# Substitutions in an antibody Fv against a YlmC/YmxH family sporulation protein

Target, a bacterial YlmC/YmxH family sporulation protein: MGCSINELKSKEVINVSDGKRLGFVKDIEVDTDDARLLAITVPGEGGIFARGRDIKIPWACIEHIGDDLIIVNMKNLTPRN

Starting Fv, with VH and VL each numbered sequentially: VH: QVQLQQSGPELVKPGASVKMSCKASGYDFTYSFMGWVKQRTGQGLEWIGEILAYNGFTYYNEKFKDKATLTADKSSNTAYMQLSSLTSEDSAVYFCARIVVGQGHRTFYWGQGTTVTVSS VL: DIELTQSPASLSASVGETVTITCRASGNIYGLLAWYQQKQGKSPQLLVYKASNLADGVPSRFSGSGSGTQYSLKINSLQPEDFGSYYCQHSLGANDYTFGGGTKLEIK

Here is the predicted structure of the unmutated complex.
Amino acid sequence: MGCSINELKSKEVINVSDGKRLGFVKDIEVDTDDARLLAITVPGEGGIFARGRDIKIPWACIEHIGDDLIIVNMKNLTPRN
Amino acid sequence: QVQLQQSGPELVKPGASVKMSCKASGYDFTYSFMGWVKQRTGQGLEWIGEILAYNGFTYYNEKFKDKATLTADKSSNTAYMQLSSLTSEDSAVYFCARIVVGQGHRTFYWGQGTTVTVSS
Amino acid sequence: DIELTQSPASLSASVGETVTITCRASGNIYGLLAWYQQKQGKSPQLLVYKASNLADGVPSRFSGSGSGTQYSLKINSLQPEDFGSYYCQHSLGANDYTFGGGTKLEIK
Repeated sequence: MGCSINELKSKEVINVSDGKRLGFVKDIEVDTDDARLLAITVPGEGGIFARGRDIKIPWACIEHIGDDLIIVNMKNLTPRN
Repeated sequence: QVQLQQSGPELVKPGASVKMSCKASGYDFTYSFMGWVKQRTGQGLEWIGEILAYNGFTYYNEKFKDKATLTADKSSNTAYMQLSSLTSEDSAVYFCARIVVGQGHRTFYWGQGTTVTVSS
Repeated sequence: DIELTQSPASLSASVGETVTITCRASGNIYGLLAWYQQKQGKSPQLLVYKASNLADGVPSRFSGSGSGTQYSLKINSLQPEDFGSYYCQHSLGANDYTFGGGTKLEIK
């Protein structure tokens, strides 16, 4: 089952290792040799209010692409207290 | 087709607790947020909080964090809200809502509501 | 925190009239505004999302508009079934869900 880039960019990214909402997909990275998705880019916690550099999430960290959400697991994205 | 079926009305005493349910079907319950909203008679809508059923992550409106507890059961596609230490101010209709997400916008698809009446 | 102020709080109109309800945000919400209709004794139903997009099944006599801090819902050729309350709603960032105070529409 395929997903258009526009559909993918409509989804909110949730990091389940720390519970943070990382915003909506902003950009993707593709291997042009075999048309393989390498990563997605998100603004990070705060959504459109996020400050600092975008966060690049490797494909391997994506656990599920649902109707509304993309579930990722990125250890050490934000240290837990 | 998305359906949200909430549990029936509750008549409870002050100081008690009540737990209501919202059974979901027709969409990706485990990987979607379920929200909860309060509406007192003749009054507006108040956001309570939301839960991601996948791992139980919750986000609460600060006003309700000591009043409401959200849980979910993935195997039965059911979300729960418990209200504690009930007072007359807690008498209201409580809606569950599937939070529909797209392009930076979050909107609600609502259940039918559960009426809670706190009466001495 | 963003607050939403709806006006008017209530309004009466006759069938066939055109009415406009407004929602003012205390800061820029970037068009991320939804409108809901709630008939008495029922749950709210989505009418408009992202300021101007009609939800599936909503009659074309409903339209939304606005940007920045000013938004409106227009109902052309008012019908008897349009009686009820209308709420605007926004969500920005994490855990930032806000509803307007509502507008009660009464049919004369």

All structures and binding effects described here were computed predictions, not measurements.

## VL A94→G

In the starting design, VL A94 in CDR-L3 rested against target R21. The glycine candidate ranked about the same and was not kept. G94 hydrogen-bonded to R21 through its backbone, while small gains and losses in VH packing may have offset each other.

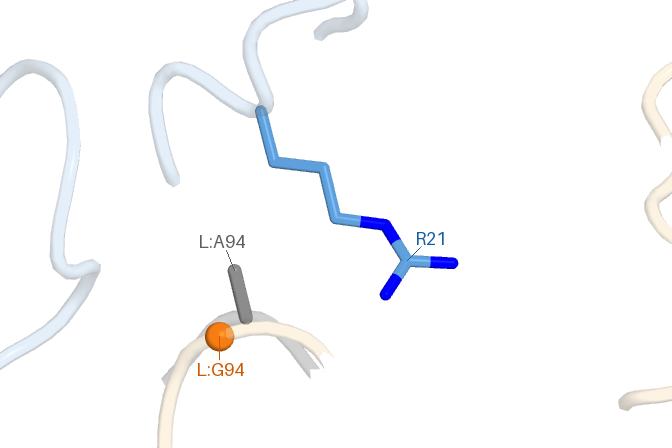
VL A94→G beside target R21, with the old side chain in gray, the new one in orange and target residues in blue. Here and below, any dashes link polar atoms that lie close in one sampled model; the text follows the consensus of the predictions, so the two can differ.

## VH L52→W

VH L52 in CDR-H2 only grazed target I14, L69 and I71. With tryptophan there, the candidate ranked far worse and was dropped. The complex could not be modeled with confidence, so the cause remained uncertain, but the indole was probably too large for the space over this hydrophobic patch.

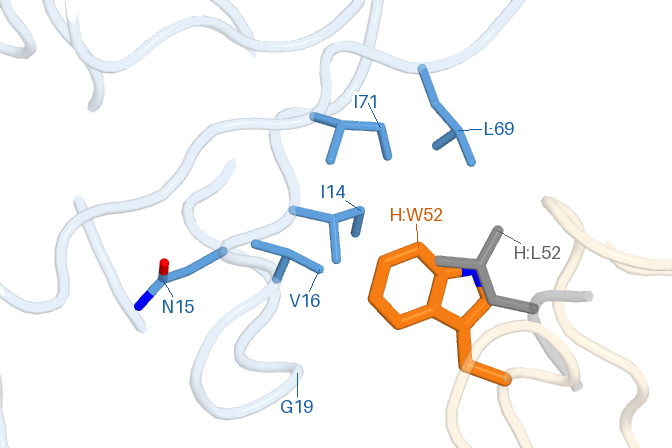
VH L52→W with target I14, V16, L69 and I71.

## VH V101→I

VH V101 in CDR-H3 lay against target F24 and D68. Isoleucine was expected to enhance affinity, and this candidate became the working design. I101 retained both contacts and added a backbone hydrogen bond to D68, although VH Q103 lost its packing on target S10. The extra carbon may have seated the loop more snugly.

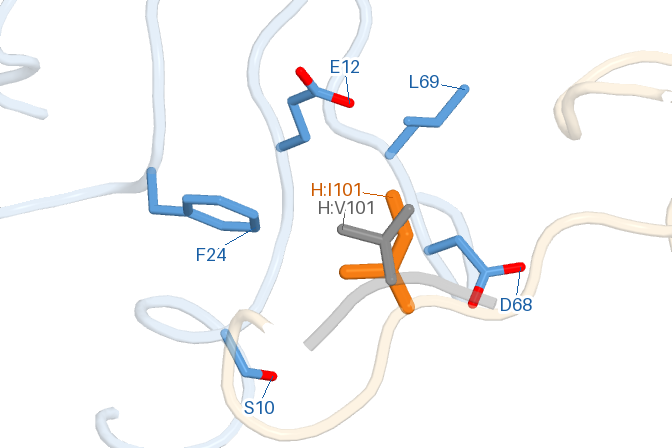
VH V101→I with target F24, D68 and L69.

## VH L52→F

Phenylalanine was next placed at VH 52, where leucine still lightly touched target I14, L69 and I71. This candidate ranked far worse than the working design, and leucine stayed. Again no reliable binding arrangement emerged. The two results suggested that a loosely contacting residue need not leave room for an aromatic ring.

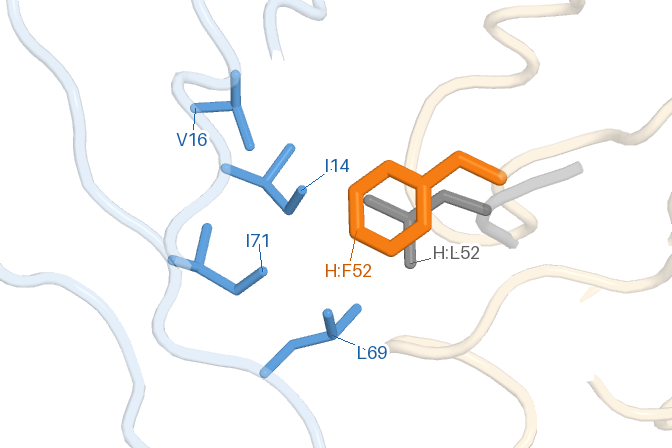
VH L52→F with target I14, V16, L69 and I71.

## VH G104→R

VH G104 in CDR-H3 made only marginal contact with target S10 and F24. The arginine candidate ranked better and became the working design, with I101 retained. R104 packed against F24 and hydrogen-bonded to the backbone of target K9 and V25, while VH D28 lost a hydrogen bond to target H64. The long side chain probably helped by covering surface that glycine could not reach.

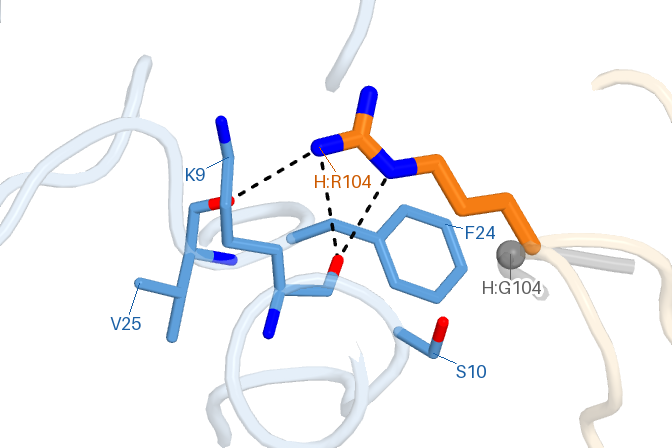
VH G104→R with target K9, S10, F24 and V25.

## VL L32→Y

VL L32 in CDR-L1 had no persistent contact with the target. Tyrosine left the ranking essentially unchanged and was not adopted. Y32 just brushed target I48, apparently too lightly to matter. Elsewhere, VH D28 regained its bond to target H64 and VH N55 lost its packing on target V16.

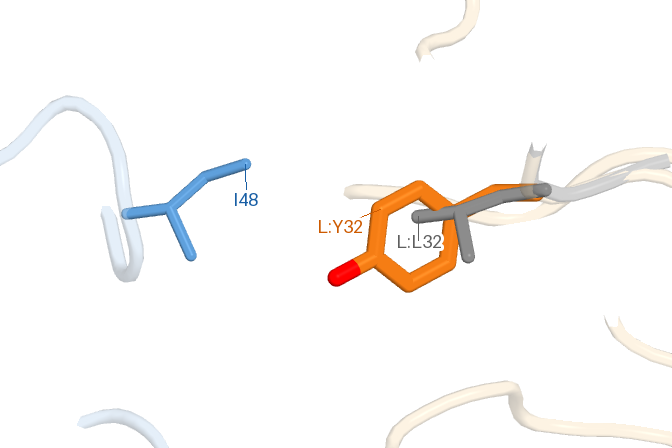
VL L32→Y near target I48.

## VH I99→K

VH I99 in CDR-H3 lay at the edge of contact with target D68. Lysine was expected to reduce affinity, so isoleucine remained. K99 formed no salt bridge with the aspartate and instead sat near target R21. Repulsion between these positive charges was a plausible cause, even though VH R106 no longer crowded R21 and VL A94 gained a backbone hydrogen bond to it.

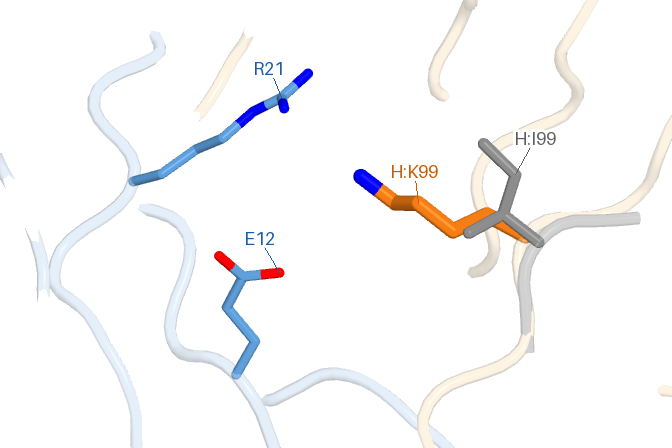
VH I99→K with target E12 and R21.

## VH F33→L

VH F33 in CDR-H1 packed against target I14, R21 and L69. Leucine at this position ranked better, joining I101 and R104 in the working design. L33 gave up R21 but held I14 and L69. VH L52 now packed properly on target I14 and I71, and VH N55 hydrogen-bonded to the backbone of target V16. Removing the ring seemed to let CDR-H2 settle closer.

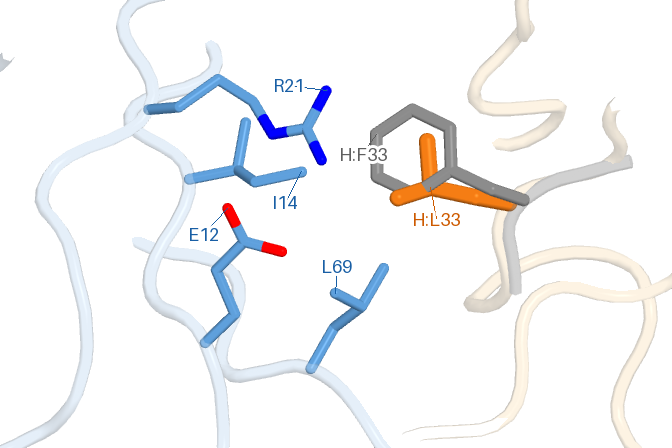
VH F33→L with target I14, R21 and L69.

## VH Y59→L

VH Y59 in CDR-H2 lay against target G19 and R21 and hydrogen-bonded to the G19 backbone. The leucine candidate ranked worse and was set aside. L59 scarcely reached R21 and lost G19 altogether, and VH R104 lost its packing on target S10. A shorter, nonpolar side chain apparently could not replace the tyrosine's reach and hydrogen bond.

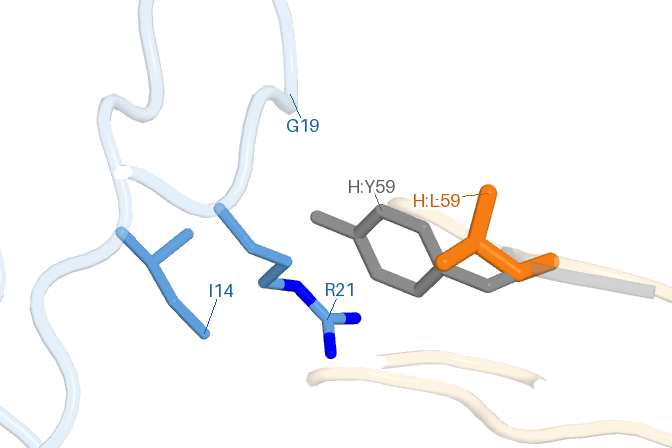
VH Y59→L with target I14, G19 and R21.

## VH V100→I

VH V100 in CDR-H3 skimmed target D68. Isoleucine made no appreciable difference to the ranking, and valine was retained. I100 touched D68 just as lightly, so the added carbon seemed to find nothing useful to cover. VL L92 lost its contact with target F49.

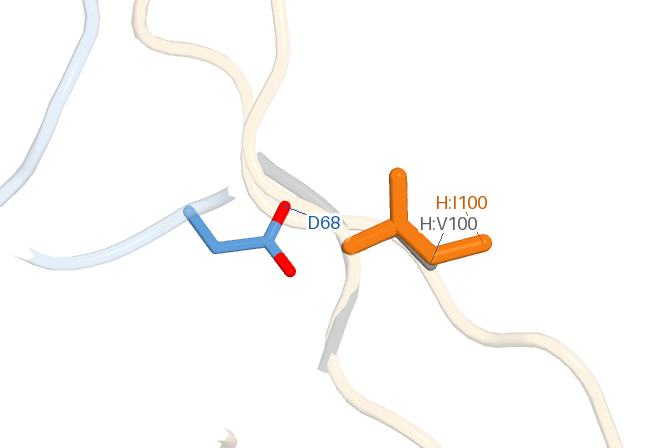
VH V100→I near target D68.

## VL L92→R

VL L92 in CDR-L3 rested on target F49. Predicted affinity held about level with arginine, and the working design stayed as it was. R92 made no lasting contact with the target, which suggested that the packing on F49 had contributed little.

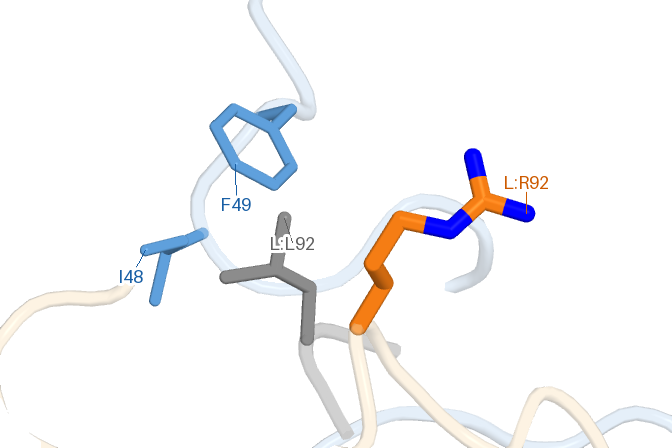
VL L92→R with target I48 and F49.

## VH Y54→F

VH Y54 in CDR-H2 covered target V16 and I71 and hydrogen-bonded to target E63. The phenylalanine candidate ranked alongside the working design and did not replace it. F54 preserved the packing but lacked the hydroxyl for E63. That bond was probably worth little, as is common when water can satisfy the same groups.

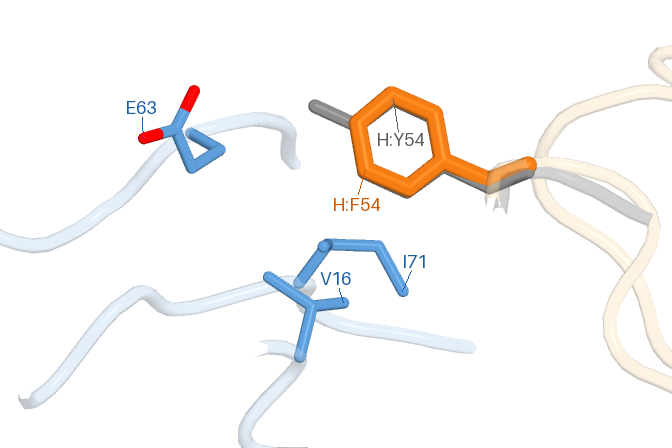
VH Y54→F with target V16, E63 and I71.

## VH Y54→E

Glutamate then replaced the same tyrosine, with its packing on target V16 and I71 and its bond to target E63. The ranking was again about the same, and tyrosine stayed. E54 lost those interactions and brought a negative charge near E63. VH Y31 gained packing on I71, which may have compensated in part, but the contacts did not fully explain this tolerance.

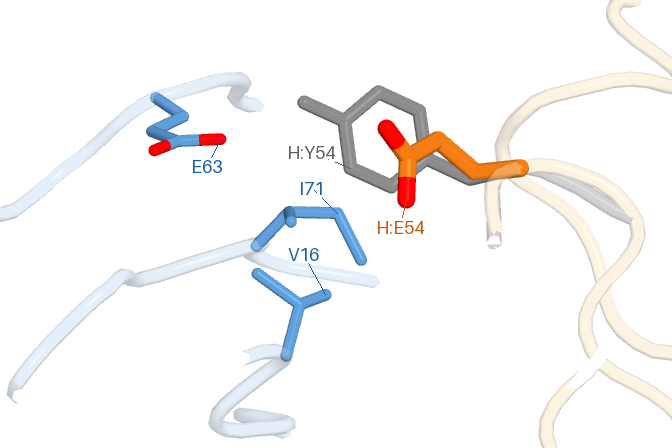
VH Y54→E with target V16, E63 and I71.

## VH R104→H

In the working design, VH R104 packed on target S10 and F24 and hydrogen-bonded to the backbone of target K9 and V25. Histidine ranked comparably and was not carried forward. H104 lacked those hydrogen bonds but packed against F24 and target I48. Contact with F24, common to both side chains, may therefore have mattered more than arginine's charge or hydrogen bonds.

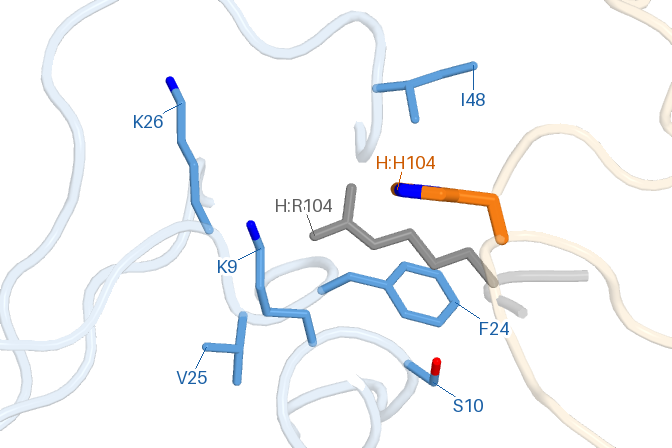
VH R104→H with target K9, S10, F24, V25 and I48.

## VH V100→H

Histidine was substituted for VH V100, which still made only glancing contact with target D68. No clear change in predicted affinity followed, so valine remained. H100 did hydrogen-bond to D68, but the gain may have been canceled by the cost of stripping water from both groups.

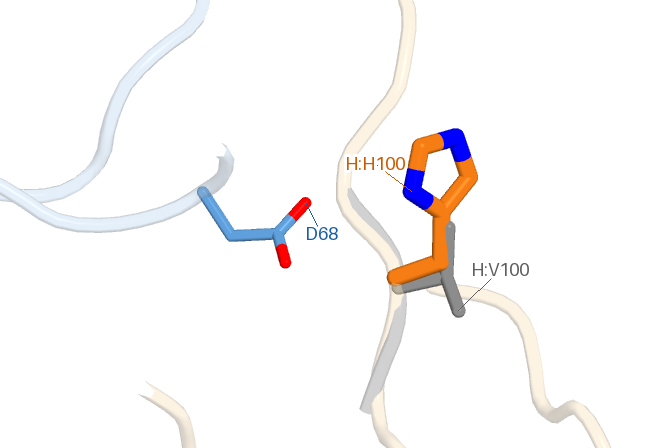
VH V100→H near target D68.

## VH Y59→F

Phenylalanine removed just the hydroxyl of VH Y59, the residue that packed on target G19 and R21 and hydrogen-bonded to the G19 backbone. This substitution was expected to reduce affinity and was not kept. F59 still lay against R21 but lost G19. VH L52 also lost its packing on target I14, and VH N55 its bond to the backbone of target V16. Since leucine had ranked worse too, the hydroxyl probably helped anchor CDR-H2.

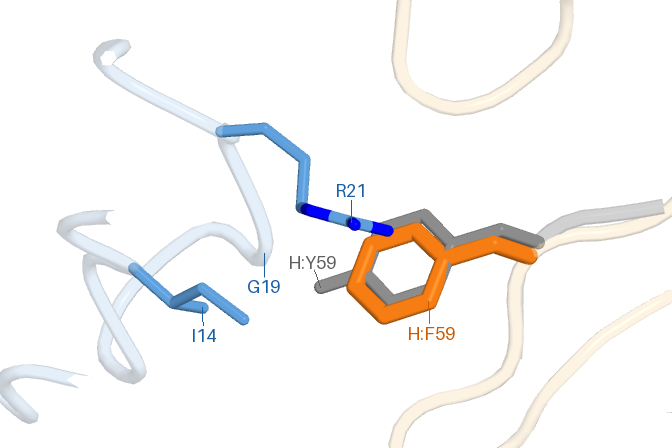
VH Y59→F with target I14, G19 and R21.

## The final design and the target's preferences

The best design carried VH F33→L, V101→I and G104→R, with VL unchanged. It ranked far better than the start, and its interface was predicted with confidence.

Final sequence: VH: QVQLQQSGPELVKPGASVKMSCKASGYDFTYSLMGWVKQRTGQGLEWIGEILAYNGFTYYNEKFKDKATLTADKSSNTAYMQLSSLTSEDSAVYFCARIVIGQRHRTFYWGQGTTVTVSS VL: DIELTQSPASLSASVGETVTITCRASGNIYGLLAWYQQKQGKSPQLLVYKASNLADGVPSRFSGSGSGTQYSLKINSLQPEDFGSYYCQHSLGANDYTFGGGTKLEIK

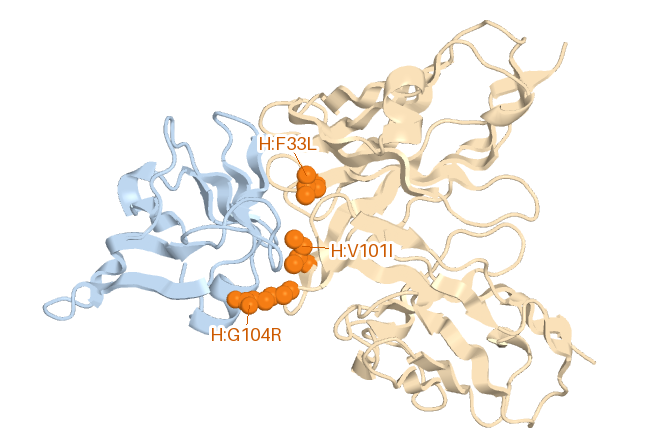
The whole final complex, with the target in pale blue, the binder in pale orange and the side chains that differ from the start as orange spheres.

The predictions favored an interface carried mainly by VH. Over the hydrophobic strand residues I14, L69 and I71 of the target, they preferred leucine to aromatic rings at both VH 33 and VH 52. Target G19 called for tyrosine at VH 59, hydroxyl included. Around target F24, they favored isoleucine at VH 101 and a side chain long enough to reach the ring from VH 104, where arginine and histidine served about equally.

Salt bridges from VH E50, R98 and R106 to target R21, D68 and E12, respectively, were present in both the starting and final models, though no substitution tested them. VH 54 and 100 and VL 32, 92 and 94 tolerated the substitutions tried without benefiting from them. The changes to avoid, by these predictions, were aromatic bulk at VH 52, loss of the tyrosine hydroxyl at VH 59, and a positive charge at VH 99 beside target R21.